The target is a DUF6894 domain-containing protein from Microvirga, shown here as a sequence that may cover just one domain: MRCYFHLVNSHEEILDDQGIEVSDLEDAKAQALVAIEDLREEAIEVGASWHGWRLDIVGPSGRVLLSIPLDPTVH

Its binding site combines a helical face rich in acidic residues with hydrophobic side chains from that face and from neighbouring strands and loops.

The binder is an antibody Fv, numbered sequentially along each chain, and it starts as: VH: QVQLVQSGAEVKKPGASVKVSCKASGYPFTYYYIHWVRQAPGQGLEWMGYIDPGNGETKYNEKFKGKATMTSDTSASTAYMELSSLRSDDTAVYYCARTSPQPFLLRPYWGQGTTVTVSS VL: DIVMTQSPSTLSASVGDRVTITCKASQSISSRLAWYQQKPGKAPKLLISDASSLRSGVPSRFSGSGSGTEFTLTISSLQPDDFATYFCQQLLSRLMTFGQGTKLEIK

Here is the predicted structure of the unmutated complex.
Amino acid sequence: MRCYFHLVNSHEEILDDQGIEVSDLEDAKAQALVAIEDLREEAIEVGASWHGWRLDIVGPSGRVLLSIPLDPTVH
Amino acid sequence: QVQLVQSGAEVKKPGASVKVSCKASGYPFTYYYIHWVRQAPGQGLEWMGYIDPGNGETKYNEKFKGKATMTSDTSASTAYMELSSLRSDDTAVYYCARTSPQPFLLRPYWGQGTTVTVSS
Amino acid sequence: DIVMTQSPSTLSASVGDRVTITCKASQSISSRLAWYQQKPGKAPKLLISDASSLRSGVPSRFSGSGSGTEFTLTISSLQPDDFATYFCQQLLSRLMTFGQGTKLEIK
């Protein structure tokens, strides 16, 4: 199935308009967790924070299948 | 830490072929694209294409279709680019670069470059 | 396809000068742009990601601005180490698309 990986917060979004072909939601989640680790390292590099941001895994129907916060201290 | 270590410089005659390697370390090789980028002497950076090592799929810049062949060996964490029918204007530095397939992580990590010289 | 157009192609300046390099995209790329410095015989070095995010270890005299289709790299007071070639790159699509480069030369 094709999944789209959107990076979003309350004010803005970075949309994935191409998507990635994955075997199932667990495969999509595994790819998302690799990407989130890279994003956390990026934030350290530039002295930034992903507070309030999340990664949304979106299915072919346009529904959010999973939403993963980037900041592990999410309240 | 992410590292891309490329094979050494090559000197070739016109009509020959060359295969450049790019050995990756420090990350899960099959989750990231490997791109190839050419830079002729005194010129800008020219994207040649990428390979997805996870499934072997490739995308080529139209200019390099039939000229370049990109492959990978996942057991060696190594990507390859072969150039065929070399001409003097193929003289350039060839870089490999890693990007995430995720659109928000498209910034590359670069190899050191491989100089290919084609002289008659 | 996204086309990146960079200006000027060559820029002559003196130590201490303020310089500005412009990069234009053929379509909106929001803030999805990187700036690189390249010295002869070396791979490009990332200076700025996402139009304005300065990378660790890059001097604060470097800054980036812009969004949409027009972006600038500014060096507020040139140092001898800054004479190099500078490239922009779009970070929106999975293709790598570069500006043609700006060679910054000592006057």

All structures and binding outcomes here are computed predictions, and none has been measured.

At the start, heavy-chain CDR-H3 lies against target F5, L7, I14, I20, A35 and L39, among others, while CDR-H1 meets target Q31, V34 and D38. Light-chain CDR-L2 faces target E42 and E45, and CDR-L3 reaches target D16 and Q18. Each mutant is compared with the baseline, meaning the best design so far.

Suppose we introduce heavy-chain R107M. What happens to binding?

Result: Predicted binding decreases sharply. The arginine, in CDR-H3, rests against target E42 and forms a salt bridge with it. With methionine, the complex cannot be modelled reliably, so there are no new contacts to compare. Losing a positive charge beside the glutamate is a plausible cause.

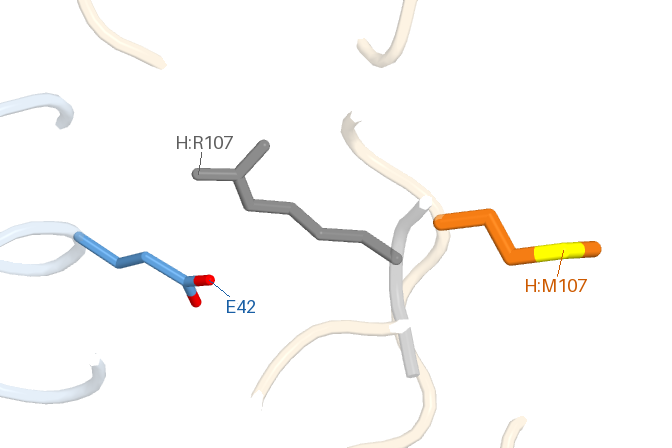
Heavy-chain R107M beside target E42, with the old side chain gray, the new one orange and the target residue blue. The close-ups each come from a single predicted structure, whose polar contacts are dashed; the text follows the consensus of the predictions, so the two can differ.

Does heavy-chain P101L hurt or help binding?

Result: Neither, according to the prediction. This CDR-H3 proline touches target I20, and leucine keeps that contact while also reaching target Q31. The extra reach brings no clear benefit, so proline stays.

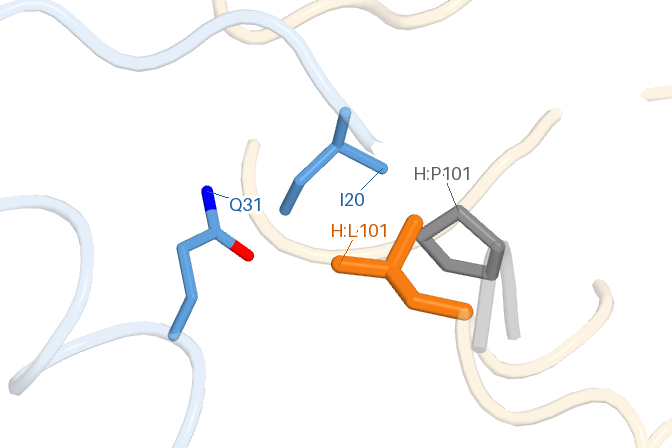
Heavy-chain P101L with target I20 and Q31.

Is complex formation favoured or disfavoured by light-chain R55K?

Result: Disfavoured in the model. The CDR-L2 arginine forms salt bridges with both target E42 and E45, whereas lysine only grazes E45. A backbone hydrogen bond from light-chain S56 to target E45 also goes, although heavy-chain R107 gains a salt bridge there. Arginine's broad guanidinium group probably spans the two carboxylates better than lysine's single amine.

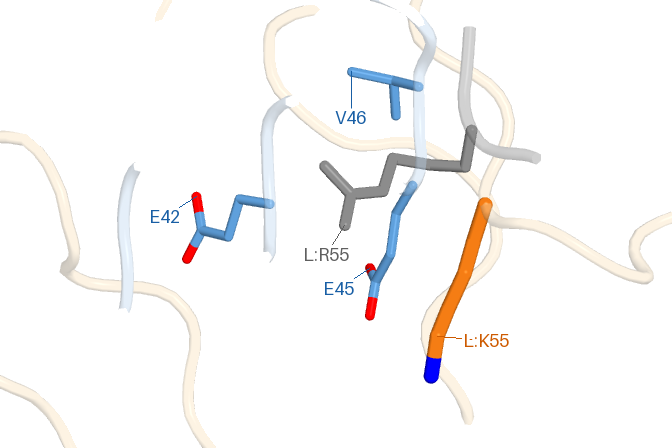
Light-chain R55K with target E42, E45 and V46.

Does light-chain L54W favour or disfavour binding?

Result: It is predicted to do neither. Leucine and tryptophan alike make only marginal contact with target V46, suggesting that this CDR-L2 side chain contributes little directly. Contacts elsewhere are both gained and lost, and the starting design remains the baseline.

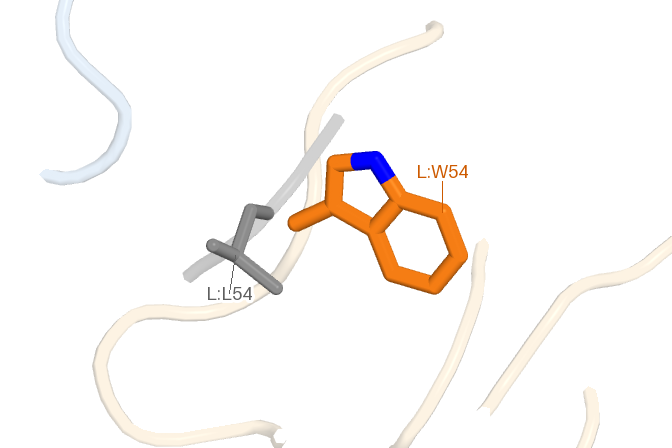
Light-chain L54W, with no target residue near enough to be drawn.

What consequence does light-chain S53L have for binding?

Result: Predicted binding becomes stronger. The small, polar serine in CDR-L2 hardly reaches target V46, but leucine settles against it, and a nonpolar neighbour probably suits the valine better. A close approach between negatively charged light-chain D50 and target E42 also disappears, though it does so in earlier mutants without any gain. S53L joins the baseline.

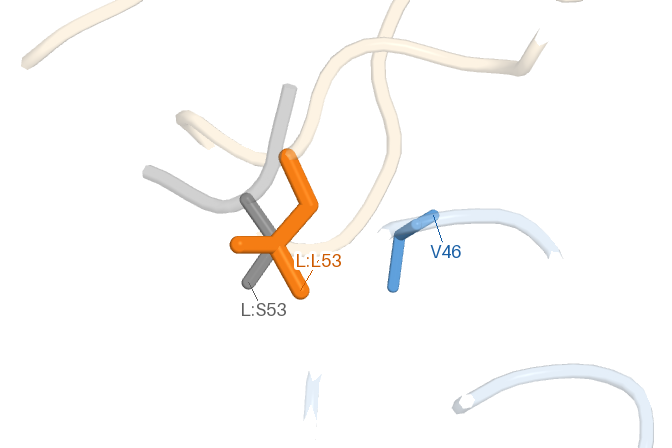
Light-chain S53L with target V46.

Should we worry about what heavy-chain F104Y does to binding?

Result: No, it is expected to enhance it. Both aromatic rings sit among target L7, I14 and L39, but tyrosine adds a hydrogen bond to the backbone of target F5. Its hydroxyl seems to give CDR-H3 a polar anchor while the ring preserves the hydrophobic fit. F104Y is carried forward, even though a backbone hydrogen bond between light-chain S56 and target E45 is lost and light-chain D50 again approaches target E42.

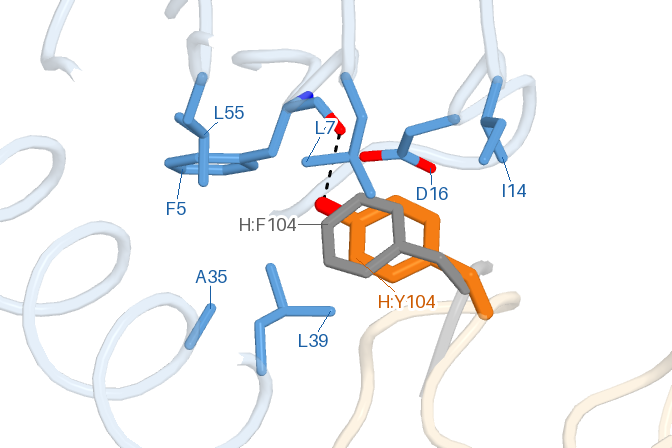
Heavy-chain F104Y among target F5, L7, I14, D16, A35, L39 and L55.

If we introduce heavy-chain L105S, what happens to binding?

Result: Computed binding decreases greatly. This CDR-H3 leucine covers A35, D38 and L39 on the target helix, and serine retains only L39. Contacts shift elsewhere too: heavy-chain P28 leaves target V34, and heavy-chain R107 switches its salt bridge from target E42 to E45. The leucine's nonpolar bulk probably helps seat the whole antibody.

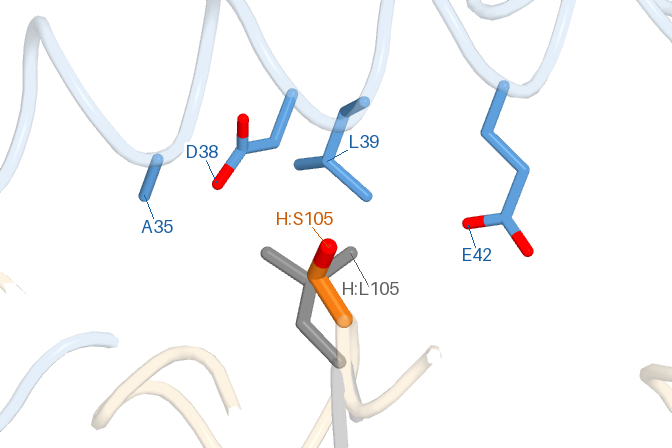
Heavy-chain L105S with target A35, D38, L39 and E42.

Does light-chain R55A help or hurt binding?

Result: It hurts predicted binding. Alanine gives up the salt bridges to target E42 and E45 and scarcely reaches the latter, while light-chain S56 loses its backbone hydrogen bond to that glutamate. Together with the lysine mutant, this suggests that the position needs arginine's shape as well as its charge.

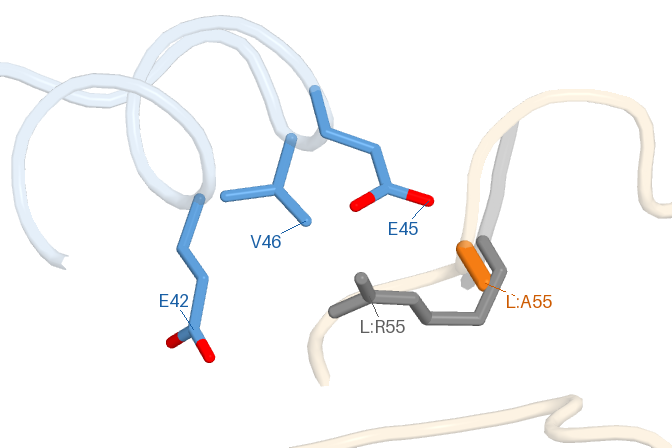
Light-chain R55A with target E42, E45 and V46.

Is formation of the complex favoured or disfavoured by heavy-chain P101F?

Result: Neither; modelled formation is essentially unaffected. Like leucine before it, phenylalanine keeps proline's contact with target I20 and adds target Q31. There appears to be room for a larger side chain here but little reward, so proline stays.

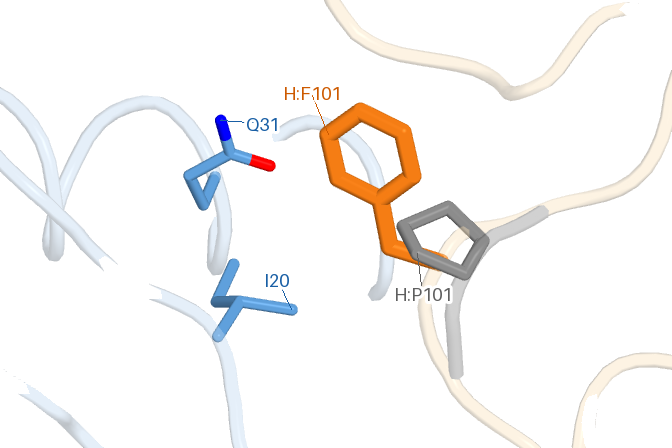
Heavy-chain P101F with target I20 and Q31.

Would light-chain L53A favour or disfavour binding?

Result: It does neither in the prediction. Alanine still lies against target V46, as leucine does. The earlier gain over serine may therefore owe more to nonpolar character than to size. The baseline keeps leucine.

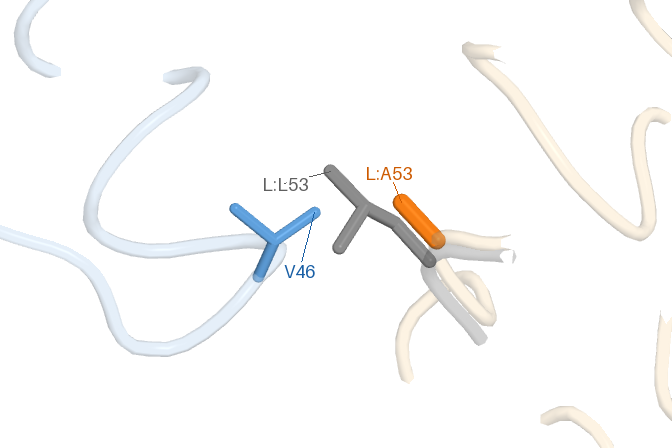
Light-chain L53A with target V46.

What does heavy-chain R107K mean for binding?

Result: Predicted binding is about the same. Lysine stays against target E42, though without arginine's salt bridge. Given the large loss with methionine, a positive charge near this acidic patch seems to matter more than that particular bridge. Arginine is retained.

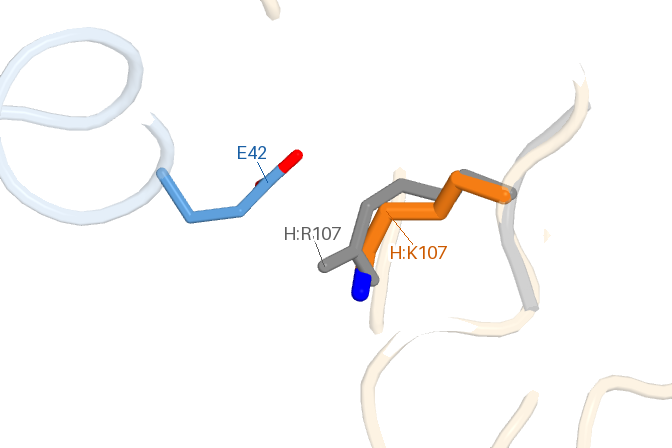
Heavy-chain R107K with target E42.

Is heavy-chain Q102K any cause for concern about binding?

Result: No, binding is predicted to improve. Glutamine and lysine both lie against target F5 and A35, so the direct contacts of this CDR-H3 residue do not explain the gain. Elsewhere, light-chain S56 regains its backbone-to-backbone hydrogen bond with target E45, and light-chain D50 no longer crowds target E42. Added positive charge may also suit this acidic target. Q102K enters the baseline.

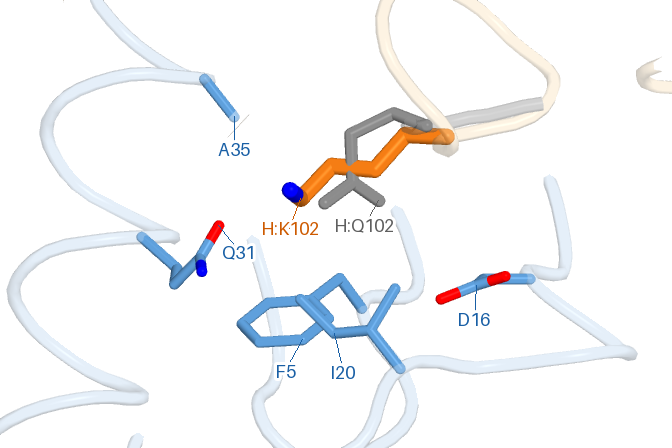
Heavy-chain Q102K with target F5, D16, I20, Q31 and A35.

Suppose the substitution is heavy-chain Y104M. What happens to binding?

Result: It decreases steeply in the model. Methionine still touches target L7, I14 and L39, but loses both the packing against target F5 and the hydrogen bond to its backbone. Hydrophobicity alone seems insufficient, since a flexible chain supplies neither tyrosine's flat ring nor its hydroxyl.

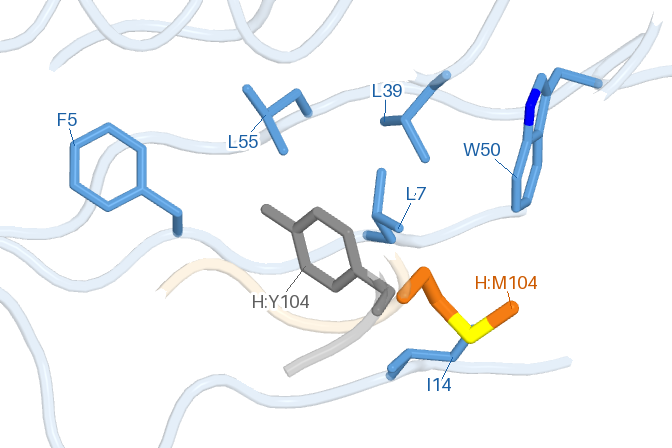
Heavy-chain Y104M among target F5, L7, I14, L39, W50 and L55.

Would heavy-chain L105Y hurt or help binding?

Result: It is predicted to hurt. Leucine's contacts with target A35, D38 and L39 vanish, and tyrosine finds no consistent partner. The ring is probably too bulky for this spot on the helix, just as serine seems too small and polar.

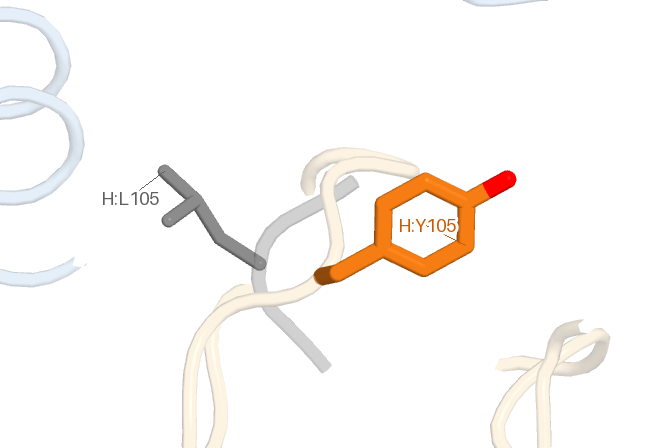
Heavy-chain L105Y, with the old binder laid onto the new pose and no target residue near enough to be drawn.

Is complex formation favoured or disfavoured by light-chain S56N?

Result: Neither; predicted formation hardly changes. Asparagine loses one hydrogen bond to target E45 but keeps the packing and the backbone-to-backbone bond. That bond needs no particular side-chain group, which may explain the tolerance at this CDR-L2 position. Serine stays.

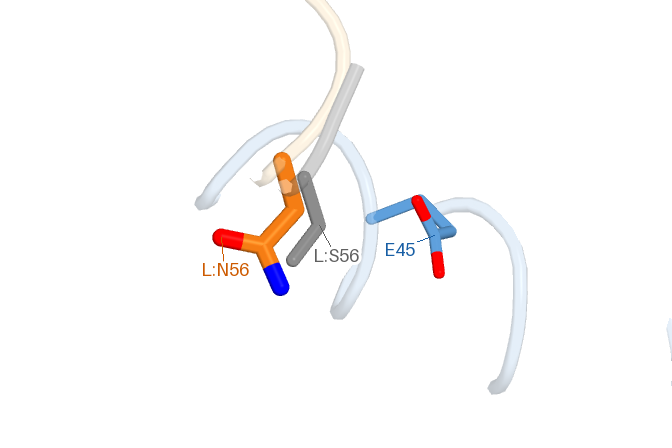
Light-chain S56N with target E45.

Does heavy-chain Y32R favour or disfavour binding?

Result: It strongly disfavours computed binding. The CDR-H1 tyrosine rests on target V34 and hydrogen-bonds to target D38. Arginine makes a salt bridge with that aspartate but abandons the valine. Even on an acidic target, a new charge pair apparently cannot replace this aromatic packing.

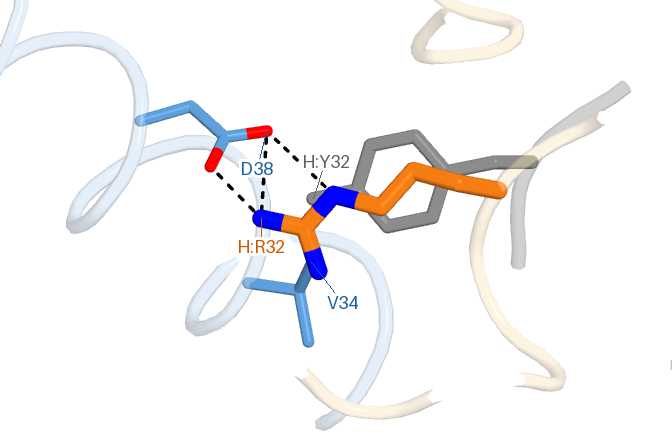
Heavy-chain Y32R with target V34 and D38.

What consequence does heavy-chain Y32F have for binding?

Result: None of note is predicted. Phenylalanine keeps the contact with target V34 and loses the hydrogen bond to target D38, which gains a salt bridge with heavy-chain R98. Set beside the arginine mutant, this suggests that the ring matters more than the hydroxyl, although the new bridge may be compensating. Tyrosine remains in the baseline.

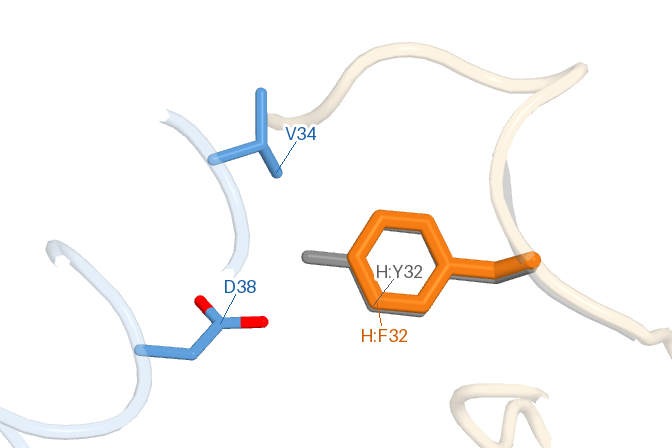
Heavy-chain Y32F with target V34 and D38.

Should we worry about what heavy-chain Y31Q does to binding?

Result: Yes, binding is predicted to worsen. This CDR-H1 tyrosine lies across target A30, Q31 and V34, and glutamine keeps only the latter two. A broad ring probably covers this stretch of helix better than a slimmer polar side chain, so tyrosine stays.

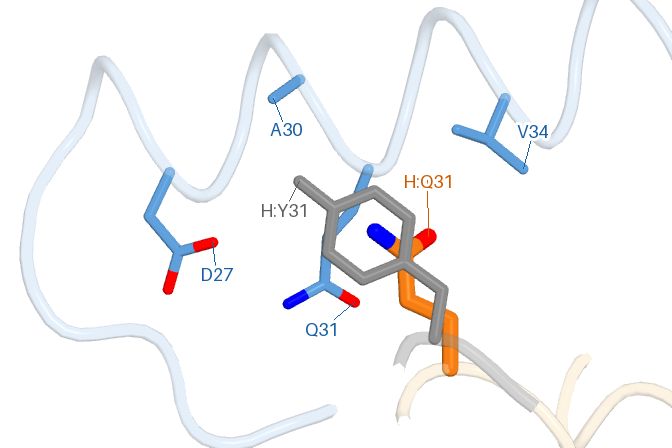
Heavy-chain Y31Q with target D27, A30, Q31 and V34.

The best design overall carries heavy-chain F104Y+Q102K together with light-chain S53L. Its interface is modelled with confidence, and its predicted binding is far better than that of the starting design. Its sequence is: VH: QVQLVQSGAEVKKPGASVKVSCKASGYPFTYYYIHWVRQAPGQGLEWMGYIDPGNGETKYNEKFKGKATMTSDTSASTAYMELSSLRSDDTAVYYCARTSPKPYLLRPYWGQGTTVTVSS VL: DIVMTQSPSTLSASVGDRVTITCKASQSISSRLAWYQQKPGKAPKLLISDASLLRSGVPSRFSGSGSGTEFTLTISSLQPDDFATYFCQQLLSRLMTFGQGTKLEIK

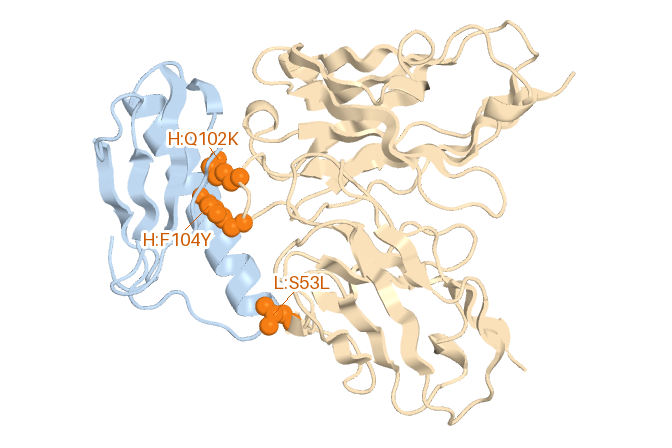
The whole final complex, with the target pale blue, the binder pale orange and the side chains that differ from the start as orange spheres.

Against this target, the predictions favour a closely fitted CDR-H3 at the hydrophobic patch. Heavy-chain position 104 does best with tyrosine, whose ring sits among target L7, I14 and L39 while it hydrogen-bonds to the backbone of target F5. Heavy-chain 105 prefers leucine against the helix, and heavy-chain 102 prefers lysine to glutamine, for less certain reasons. Further along the helix, aromatic rings at heavy-chain 31 and 32 suit the surface around target V34, and a nonpolar residue at light-chain 53, either leucine or alanine, suits target V46.

Opposite target E42 and E45, the predictions favour positive charge: arginine specifically at light-chain 55, and arginine or lysine at heavy-chain 107. They argue against neutralising either position, giving up the rings at heavy-chain 31, 32 or 104, or putting a small polar or bulky aromatic residue at heavy-chain 105. The larger side chains tried at heavy-chain 101 and light-chain 54 and 56 are tolerated but bring no predicted gain.